# Minibinder variants against a Mucorineae sulfhydryl oxidase

Target, the sulfhydryl oxidase or possibly one domain of it: MTTQEKTNWQKENCPVDVEQLGRATWTLLHTAAAYYPDRPAPSQMESMRAFMTSIMEHYPCFGEEFKMYLEQEPVRVGNRKKLSAWLCRQHNKVNEKLGKPTFDCSLVFDRWLQGINKACEQ

Starting design, a 91-residue minibinder: MSAKELFEEFKSALERANGRLTQSVLKKIQAIADEAESKEAVGFLEEAISFIESKISRGESFAGLSRSQLEEILVILSNLHSEEKEILKSQ

Computed backbone of the complex, before any changes:
Amino acid sequence: MTTQEKTNWQKENCPVDVEQLGRATWTLLHTAAAYYPDRPAPSQMESMRAFMTSIMEHYPCFGEEFKMYLEQEPVRVGNRKKLSAWLCRQHNKVNEKLGKPTFDCSLVFDRWLQGINKACEQ
Amino acid sequence: MSAKELFEEFKSALERANGRLTQSVLKKIQAIADEAESKEAVGFLEEAISFIESKISRGESFAGLSRSQLEEILVILSNLHSEEKEILKSQ
Repeated sequence: MTTQEKTNWQKENCPVDVEQLGRATWTLLHTAAAYYPDRPAPSQMESMRAFMTSIMEHYPCFGEEFKMYLEQEPVRVGNRKKLSAWLCRQHNKVNEKLGKPTFDCSLVFDRWLQGINKACEQ
Repeated sequence: MSAKELFEEFKSALERANGRLTQSVLKKIQAIADEAESKEAVGFLEEAISFIESKISRGESFAGLSRSQLEEILVILSNLHSEEKEILKSQ
């Protein structure tokens, strides 16, 4: 079995490892934030606050310090810009803790909605 | 909601807290600004900051809150104000 064949088989047949789970989770959250309304209804705000708070508090890859991040900076749900910026800041706190590079939060919509260049076109 | 209505909600939240600056109260303050249009939020935050600064400079309490609690609120208000102003600039 080639390395590529084993990797494909594992993707289809095995539980994700913690790193794959983390990447998938950040992709889901950032995408949800990027498509969040510019002018959400009150019920949309309530729903998104509950969703982000619950998944961020209970996500198994995050430690006790992540609960502290949420207490220091409660989720912002007032519009798409506020939510996306907030999520980016939390992601950067995690990256800094892990010794990874941080992301420029002014570019969050380029990264998660619009694409940074033509190579992202489907 | 208008900036004046948001400011009255802010004062009410602190009065209901009656000297107990819990995380729930701090989250309520954040939510008042978060859920508002940025223009109104900026107006609210400027009035709230001025109000809290006046209490601190005069050595007065408000709603049973100590000087250190008022200073903590001021930090939160100032951080929210900075973000709301940046959002307004980008519009």

The site centres on the target loop from Glu73 to Asn79. Flanking helices contribute Glu71 and the positively charged Arg49, Lys81, Lys82 and Arg89, and the binder faces them mainly with its helices 2 and 4. All structures and binding effects here are computed, and none has been measured.

Each variant adds one mutation to the reference, the best design up to that point, beginning with the starting design.

## 1. Binder position 33

Alanine 33 to tyrosine makes the modelled interaction much weaker. In helix 2, the alanine only grazes target Arg76 and Lys82. The variant has no reliable pose, possibly because there is too little room for a ring.

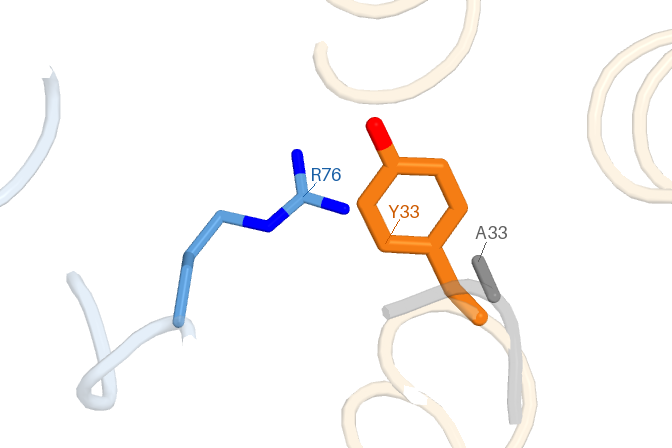
Alanine 33 to tyrosine, laid onto the reference pose near Arg76, with the old side chain gray, the new one orange and the target blue. These views use one predicted model apiece and draw its polar contacts as dashes; the description keeps to bonds found in a majority of the models.

## 2. Binder position 37

Glutamate 37 to aspartate leaves predicted binding about the same. Neither side chain makes lasting contact with the target from this loop, which probably explains the tolerance. The reference stays.

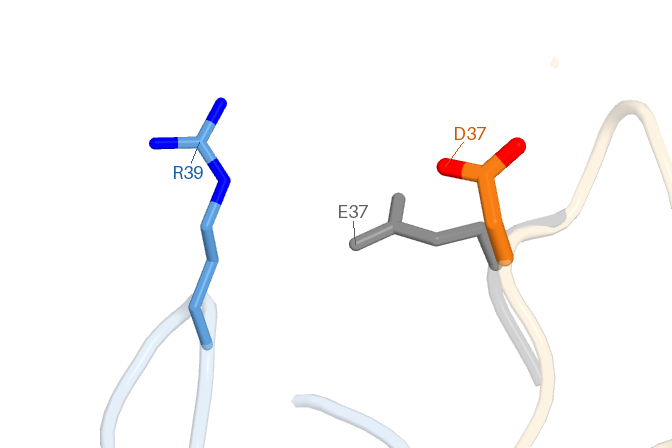
Glutamate 37 to aspartate, shown with target Arg39.

## 3. Binder position 84

With glutamate 84 to phenylalanine, the design comes out far behind in the prediction. The glutamate, in helix 4, forms salt bridges with target Arg76 and Lys82. An uncharged ring cannot replace these, and no dependable pose emerges.

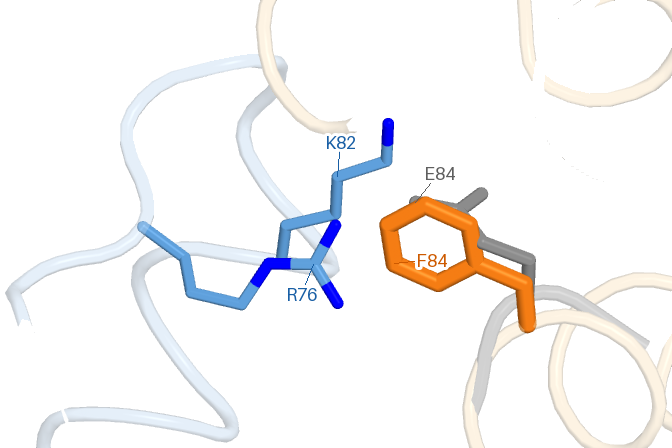
Glutamate 84 to phenylalanine, laid onto the reference pose beside target Arg76 and Lys82.

## 4. Binder position 83

Glutamate 83 to glutamine comes out level in the prediction and is not kept. This helix 4 glutamate forms salt bridges with target Arg76 and Arg89, but lies near the like charge of Glu73. Glutamine hydrogen-bonds to those same residues and rests against Arg89, while binder Asp34 loses its salt bridge to target Arg49. Relief from repulsion may offset the lost attraction.

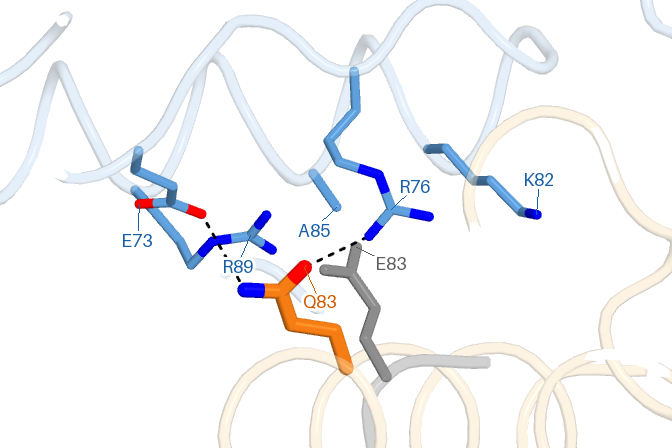
Glutamate 83 to glutamine among target Glu73, Arg76, Lys82, Ala85 and Arg89.

## 5. Binder position 36

The modelled interaction gets weaker with alanine 36 to tryptophan. This loop residue hydrogen-bonds to target Lys82 through its backbone, before and after, and the ring adds no contact. Elsewhere, binder Gln30 gains packing against target Pro74, but binder Gln23 and Asp34 lose theirs against target Glu71 and Val77.

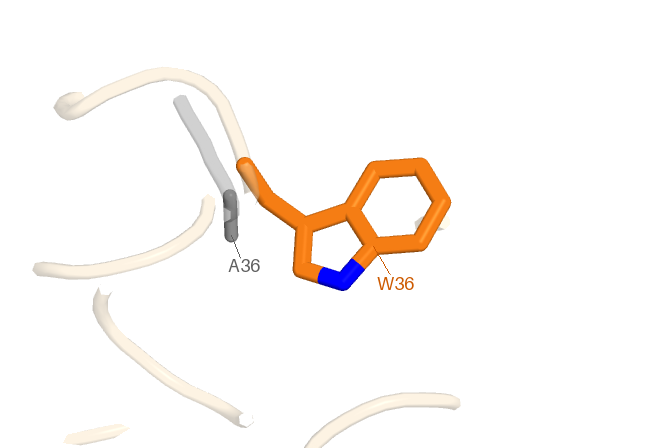
Alanine 36 to tryptophan, with no target residue near enough to draw.

## 6. Binder position 36

The alanine 36 to tyrosine variant is predicted to bind more weakly. The backbone bond to target Lys82 survives, and binder Leu80 settles against target Arg76. However, binder Asp34 loses contact with target Arg49 and Val77's side chain, and binder Gln30 its bond to target Val75. Bulk here may disturb neighbouring helix 2.

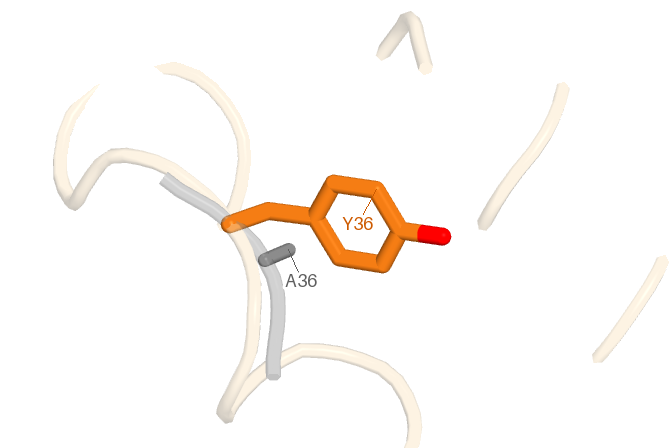
Alanine 36 to tyrosine, with no target residue in drawing range.

## 7. Binder position 84

Glutamate 84 to tyrosine falls far behind in the prediction. No convincing pose is found. Although a hydroxyl can hydrogen-bond, it apparently cannot stand in for the carboxylate that pairs with target Arg76 and Lys82.

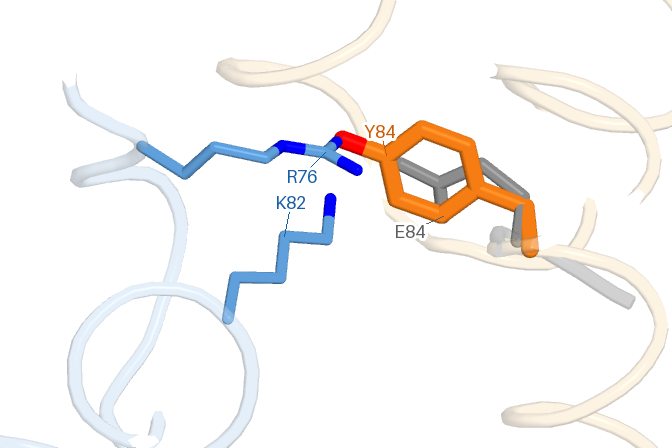
Glutamate 84 to tyrosine, laid onto the reference pose beside target Arg76 and Lys82.

## 8. Binder position 34

Aspartate 34 to glutamate greatly weakens the modelled interaction. From helix 2, the aspartate forms salt bridges with target Arg49 and Arg76, lies against Arg76 and Val77, and hydrogen-bonds to the backbone of Val77 and Gly78. Its own backbone bonds to target Lys82. Glutamate keeps the charge but yields no reliable pose, suggesting that this network needs an exact side-chain length.

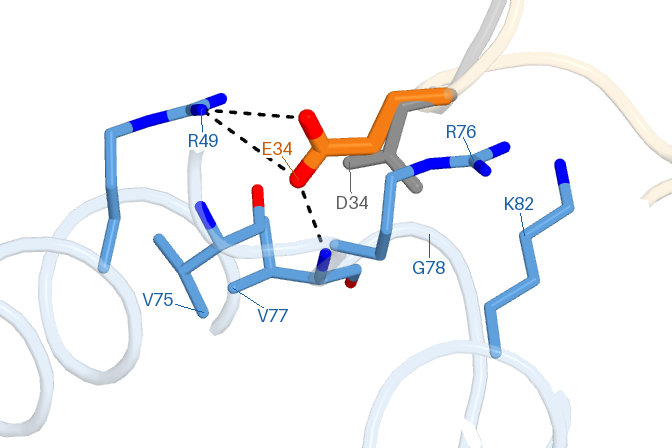
Aspartate 34 to glutamate, with target Arg49, Val75 through Gly78, and Lys82.

## 9. Binder position 36

Alanine 36 to glutamate comes out behind in the prediction. The pose becomes uncertain, so the backbone bond to target Lys82 cannot be confirmed. Every larger residue tried here does worse, hinting that the loop prefers a small one, though the contacts do not show why.

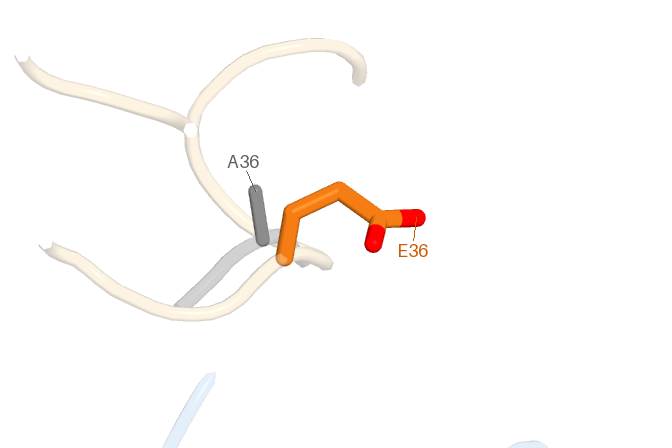
Alanine 36 to glutamate, with no target residue close enough to show.

## 10. Binder position 80

After leucine 80 to glutamine, the design is predicted to bind much more weakly. The leucine, in helix 4, only brushes target Arg76, and the variant has no dependable pose. So light a contact does not explain the loss, but a long polar side chain may be poorly accommodated here.

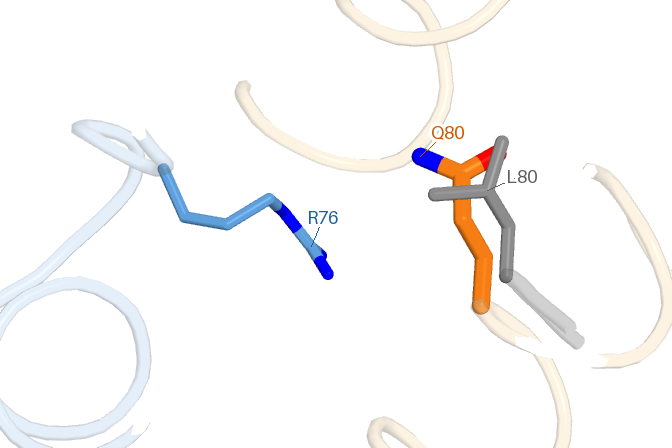
Leucine 80 to glutamine, shown with target Arg76.

## 11. Binder position 83

Glutamate 83 to aspartate makes the modelled interaction much stronger, and this variant becomes the reference. Aspartate keeps the salt bridges to target Arg76 and Arg89 without sitting close to Glu73. Glutamine removed the repulsion by giving up the charge, whereas shortening seems to remove it while preserving the attraction.

The pose also shifts. Binder Leu26 now rests on target Pro74, and binder Gln23 moves its backbone-directed hydrogen bond from target Glu71 to Leu70. Binder Gln30 loses its bond to target Val75, while target Arg49 loses binder Asp34 and nears the like charge of binder Lys27.

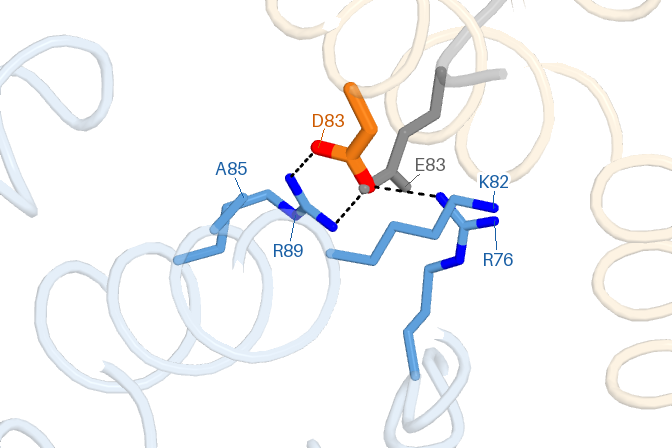
Glutamate 83 to aspartate among target Arg76, Lys82, Ala85 and Arg89.

## 12. Binder position 84

Glutamate 84 to aspartate comes out far behind the new reference in the prediction. Either side chain forms salt bridges with target Arg76 and Lys82, so the contacts leave the drop unexplained. Taken with the aromatic variants, it suggests that this position needs glutamate's reach as well as its charge.

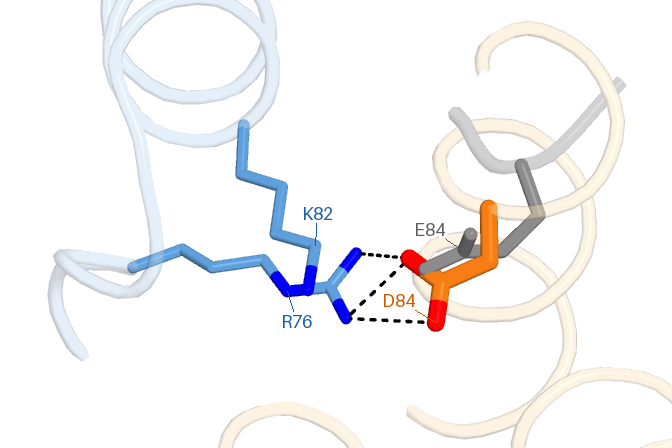
Glutamate 84 to aspartate beside target Arg76 and Lys82.

## 13. Binder position 34

Predicted binding is much weaker with aspartate 34 to serine. In the current reference, the aspartate pairs with target Arg76 and Lys82. Serine is shorter and neutral, and gives no trustworthy pose. Since glutamate also fares badly, both charge and length probably matter.

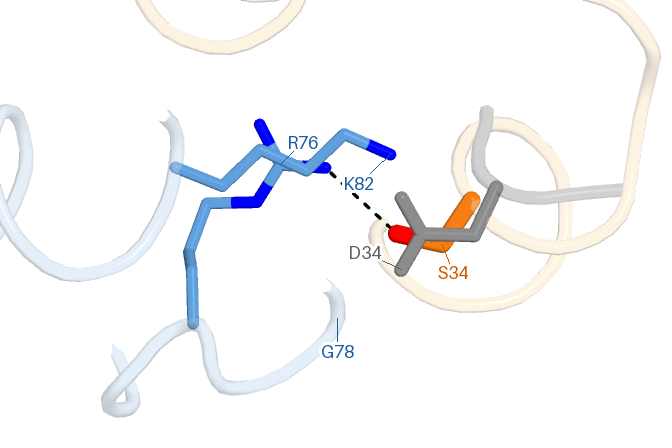
Aspartate 34 to serine, with target Arg76, Gly78 and Lys82.

## 14. Binder position 30

With glutamine 30 to glutamate, the modelled interaction gets much weaker. This helix 2 glutamine lies against target Pro74 and hydrogen-bonds to its backbone. A carboxylate cannot donate a hydrogen bond to that carbonyl, which may be why no reliable pose forms.

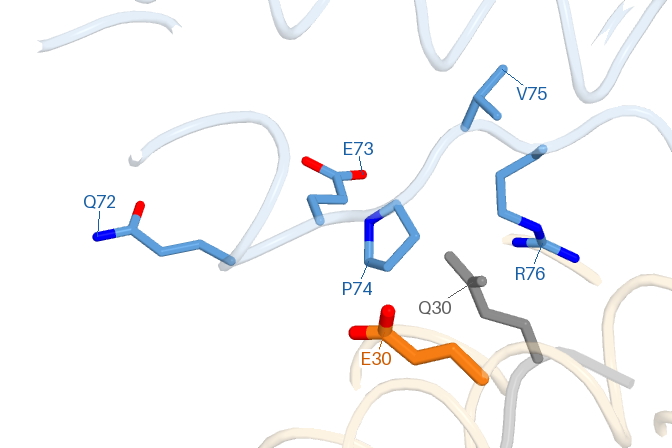
Glutamine 30 to glutamate beside the target stretch from Gln72 to Arg76.

## 15. Binder position 79

The asparagine 79 to aspartate variant is predicted to bind far more weakly. The binder's asparagine, in helix 4, hydrogen-bonds to target Glu73 and nestles against Glu73 and Arg89. Aspartate holds no lasting contact, probably because Glu73 repels it. The pose shifts too, taking binder Leu26 off target Pro74.

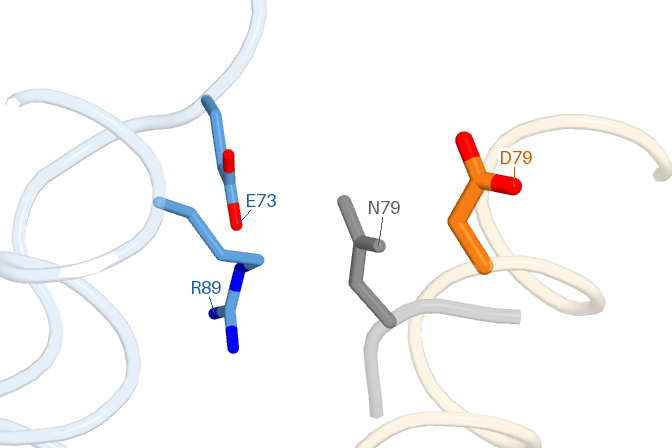
Asparagine 79 to aspartate, with target Glu73 and Arg89.

## 16. Binder position 30

Glutamine 30 to glycine lands far behind in the prediction. The hydrogen bond and packing with target Pro74 disappear, leaving only a faint touch on Arg76. Like glutamate, glycine lacks the side-chain donor that seems important here, and it may also loosen the helix.

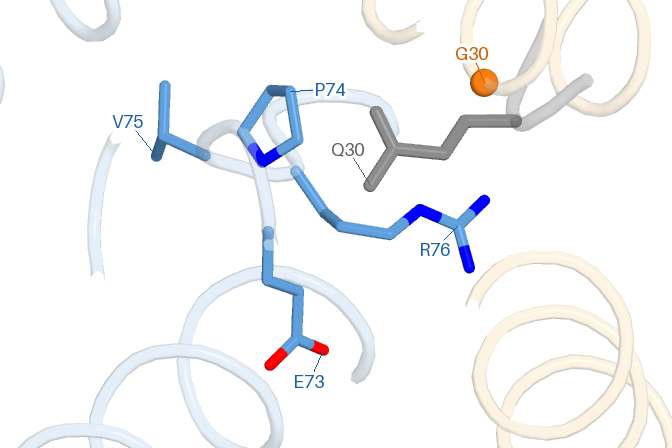
Glutamine 30 to glycine beside the target stretch from Glu73 to Arg76.

## 17. Binder position 80

With leucine 80 to alanine, the design is predicted to bind more tightly and becomes the reference. Leucine presses against target Arg76 in the preceding reference, while alanine only skims it. Binder Gln30 and Asp34 now pack against that arginine, and Gln30 also hydrogen-bonds to it. A small side chain may free room for these contacts, as the longer glutamine would not. Binder Lys27 no longer sits near target Arg49, although binder Asp34 loses its salt bridge to target Lys82 and binder Gln23 its bond to target Leu70.

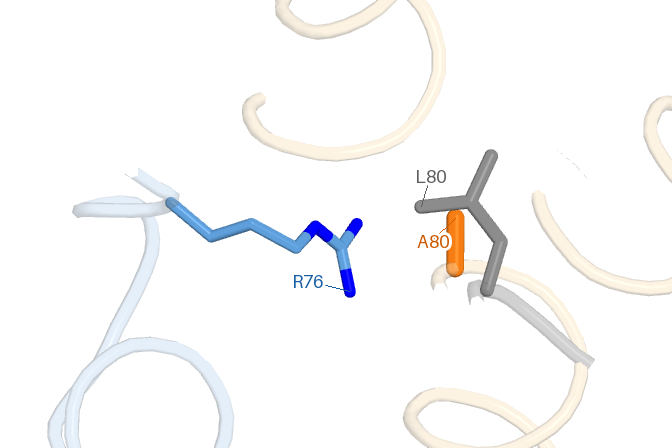
Leucine 80 to alanine, shown with target Arg76.

## The final design

The best design overall carries glutamate 83 to aspartate and leucine 80 to alanine. It is predicted to bind much more tightly than the starting design, with a confidently modelled interface.

Final sequence: MSAKELFEEFKSALERANGRLTQSVLKKIQAIADEAESKEAVGFLEEAISFIESKISRGESFAGLSRSQLEEILVILSNAHSDEKEILKSQ

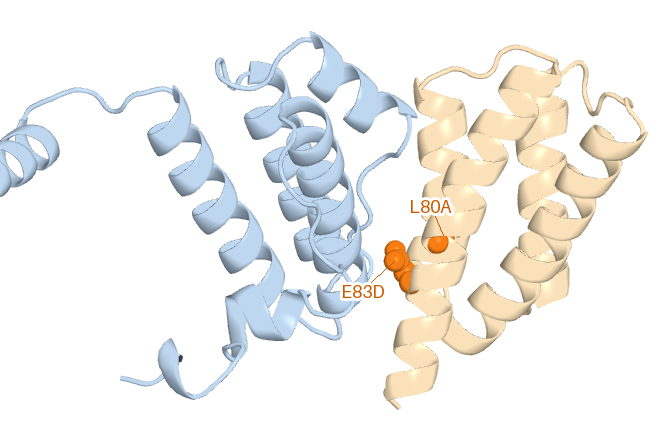
The final complex, with the target pale blue, the binder pale orange and the mutated side chains as orange spheres.

## What this target wants

The predictions favor acids of the right length around target Arg76, Lys82 and Arg89: aspartate at binder positions 34 and 83, and glutamate at 84. They favor neutral amides where the target presents hydrogen-bond acceptors, with binder Gln30 at the backbone of target Pro74 and binder Asn79 at target Glu73. Alanine is preferred at binder positions 33, 36 and 80, while 37 accepts either acid.

Other modelled contacts go untested by mutation. Binder Leu26, Lys27 and Ile76 cover target Pro74, binder Glu35 pairs with target Arg49, and binder Ile87 lies against target Lys81 and Lys82.

The predictions argue against rings at binder positions 33, 36 and 84, glutamine at 80, and added negative charge at 30, 36 or 79. Swapping aspartate and glutamate at 34, 83 or 84 has large computed effects, so each acid's length deserves as much care as its charge.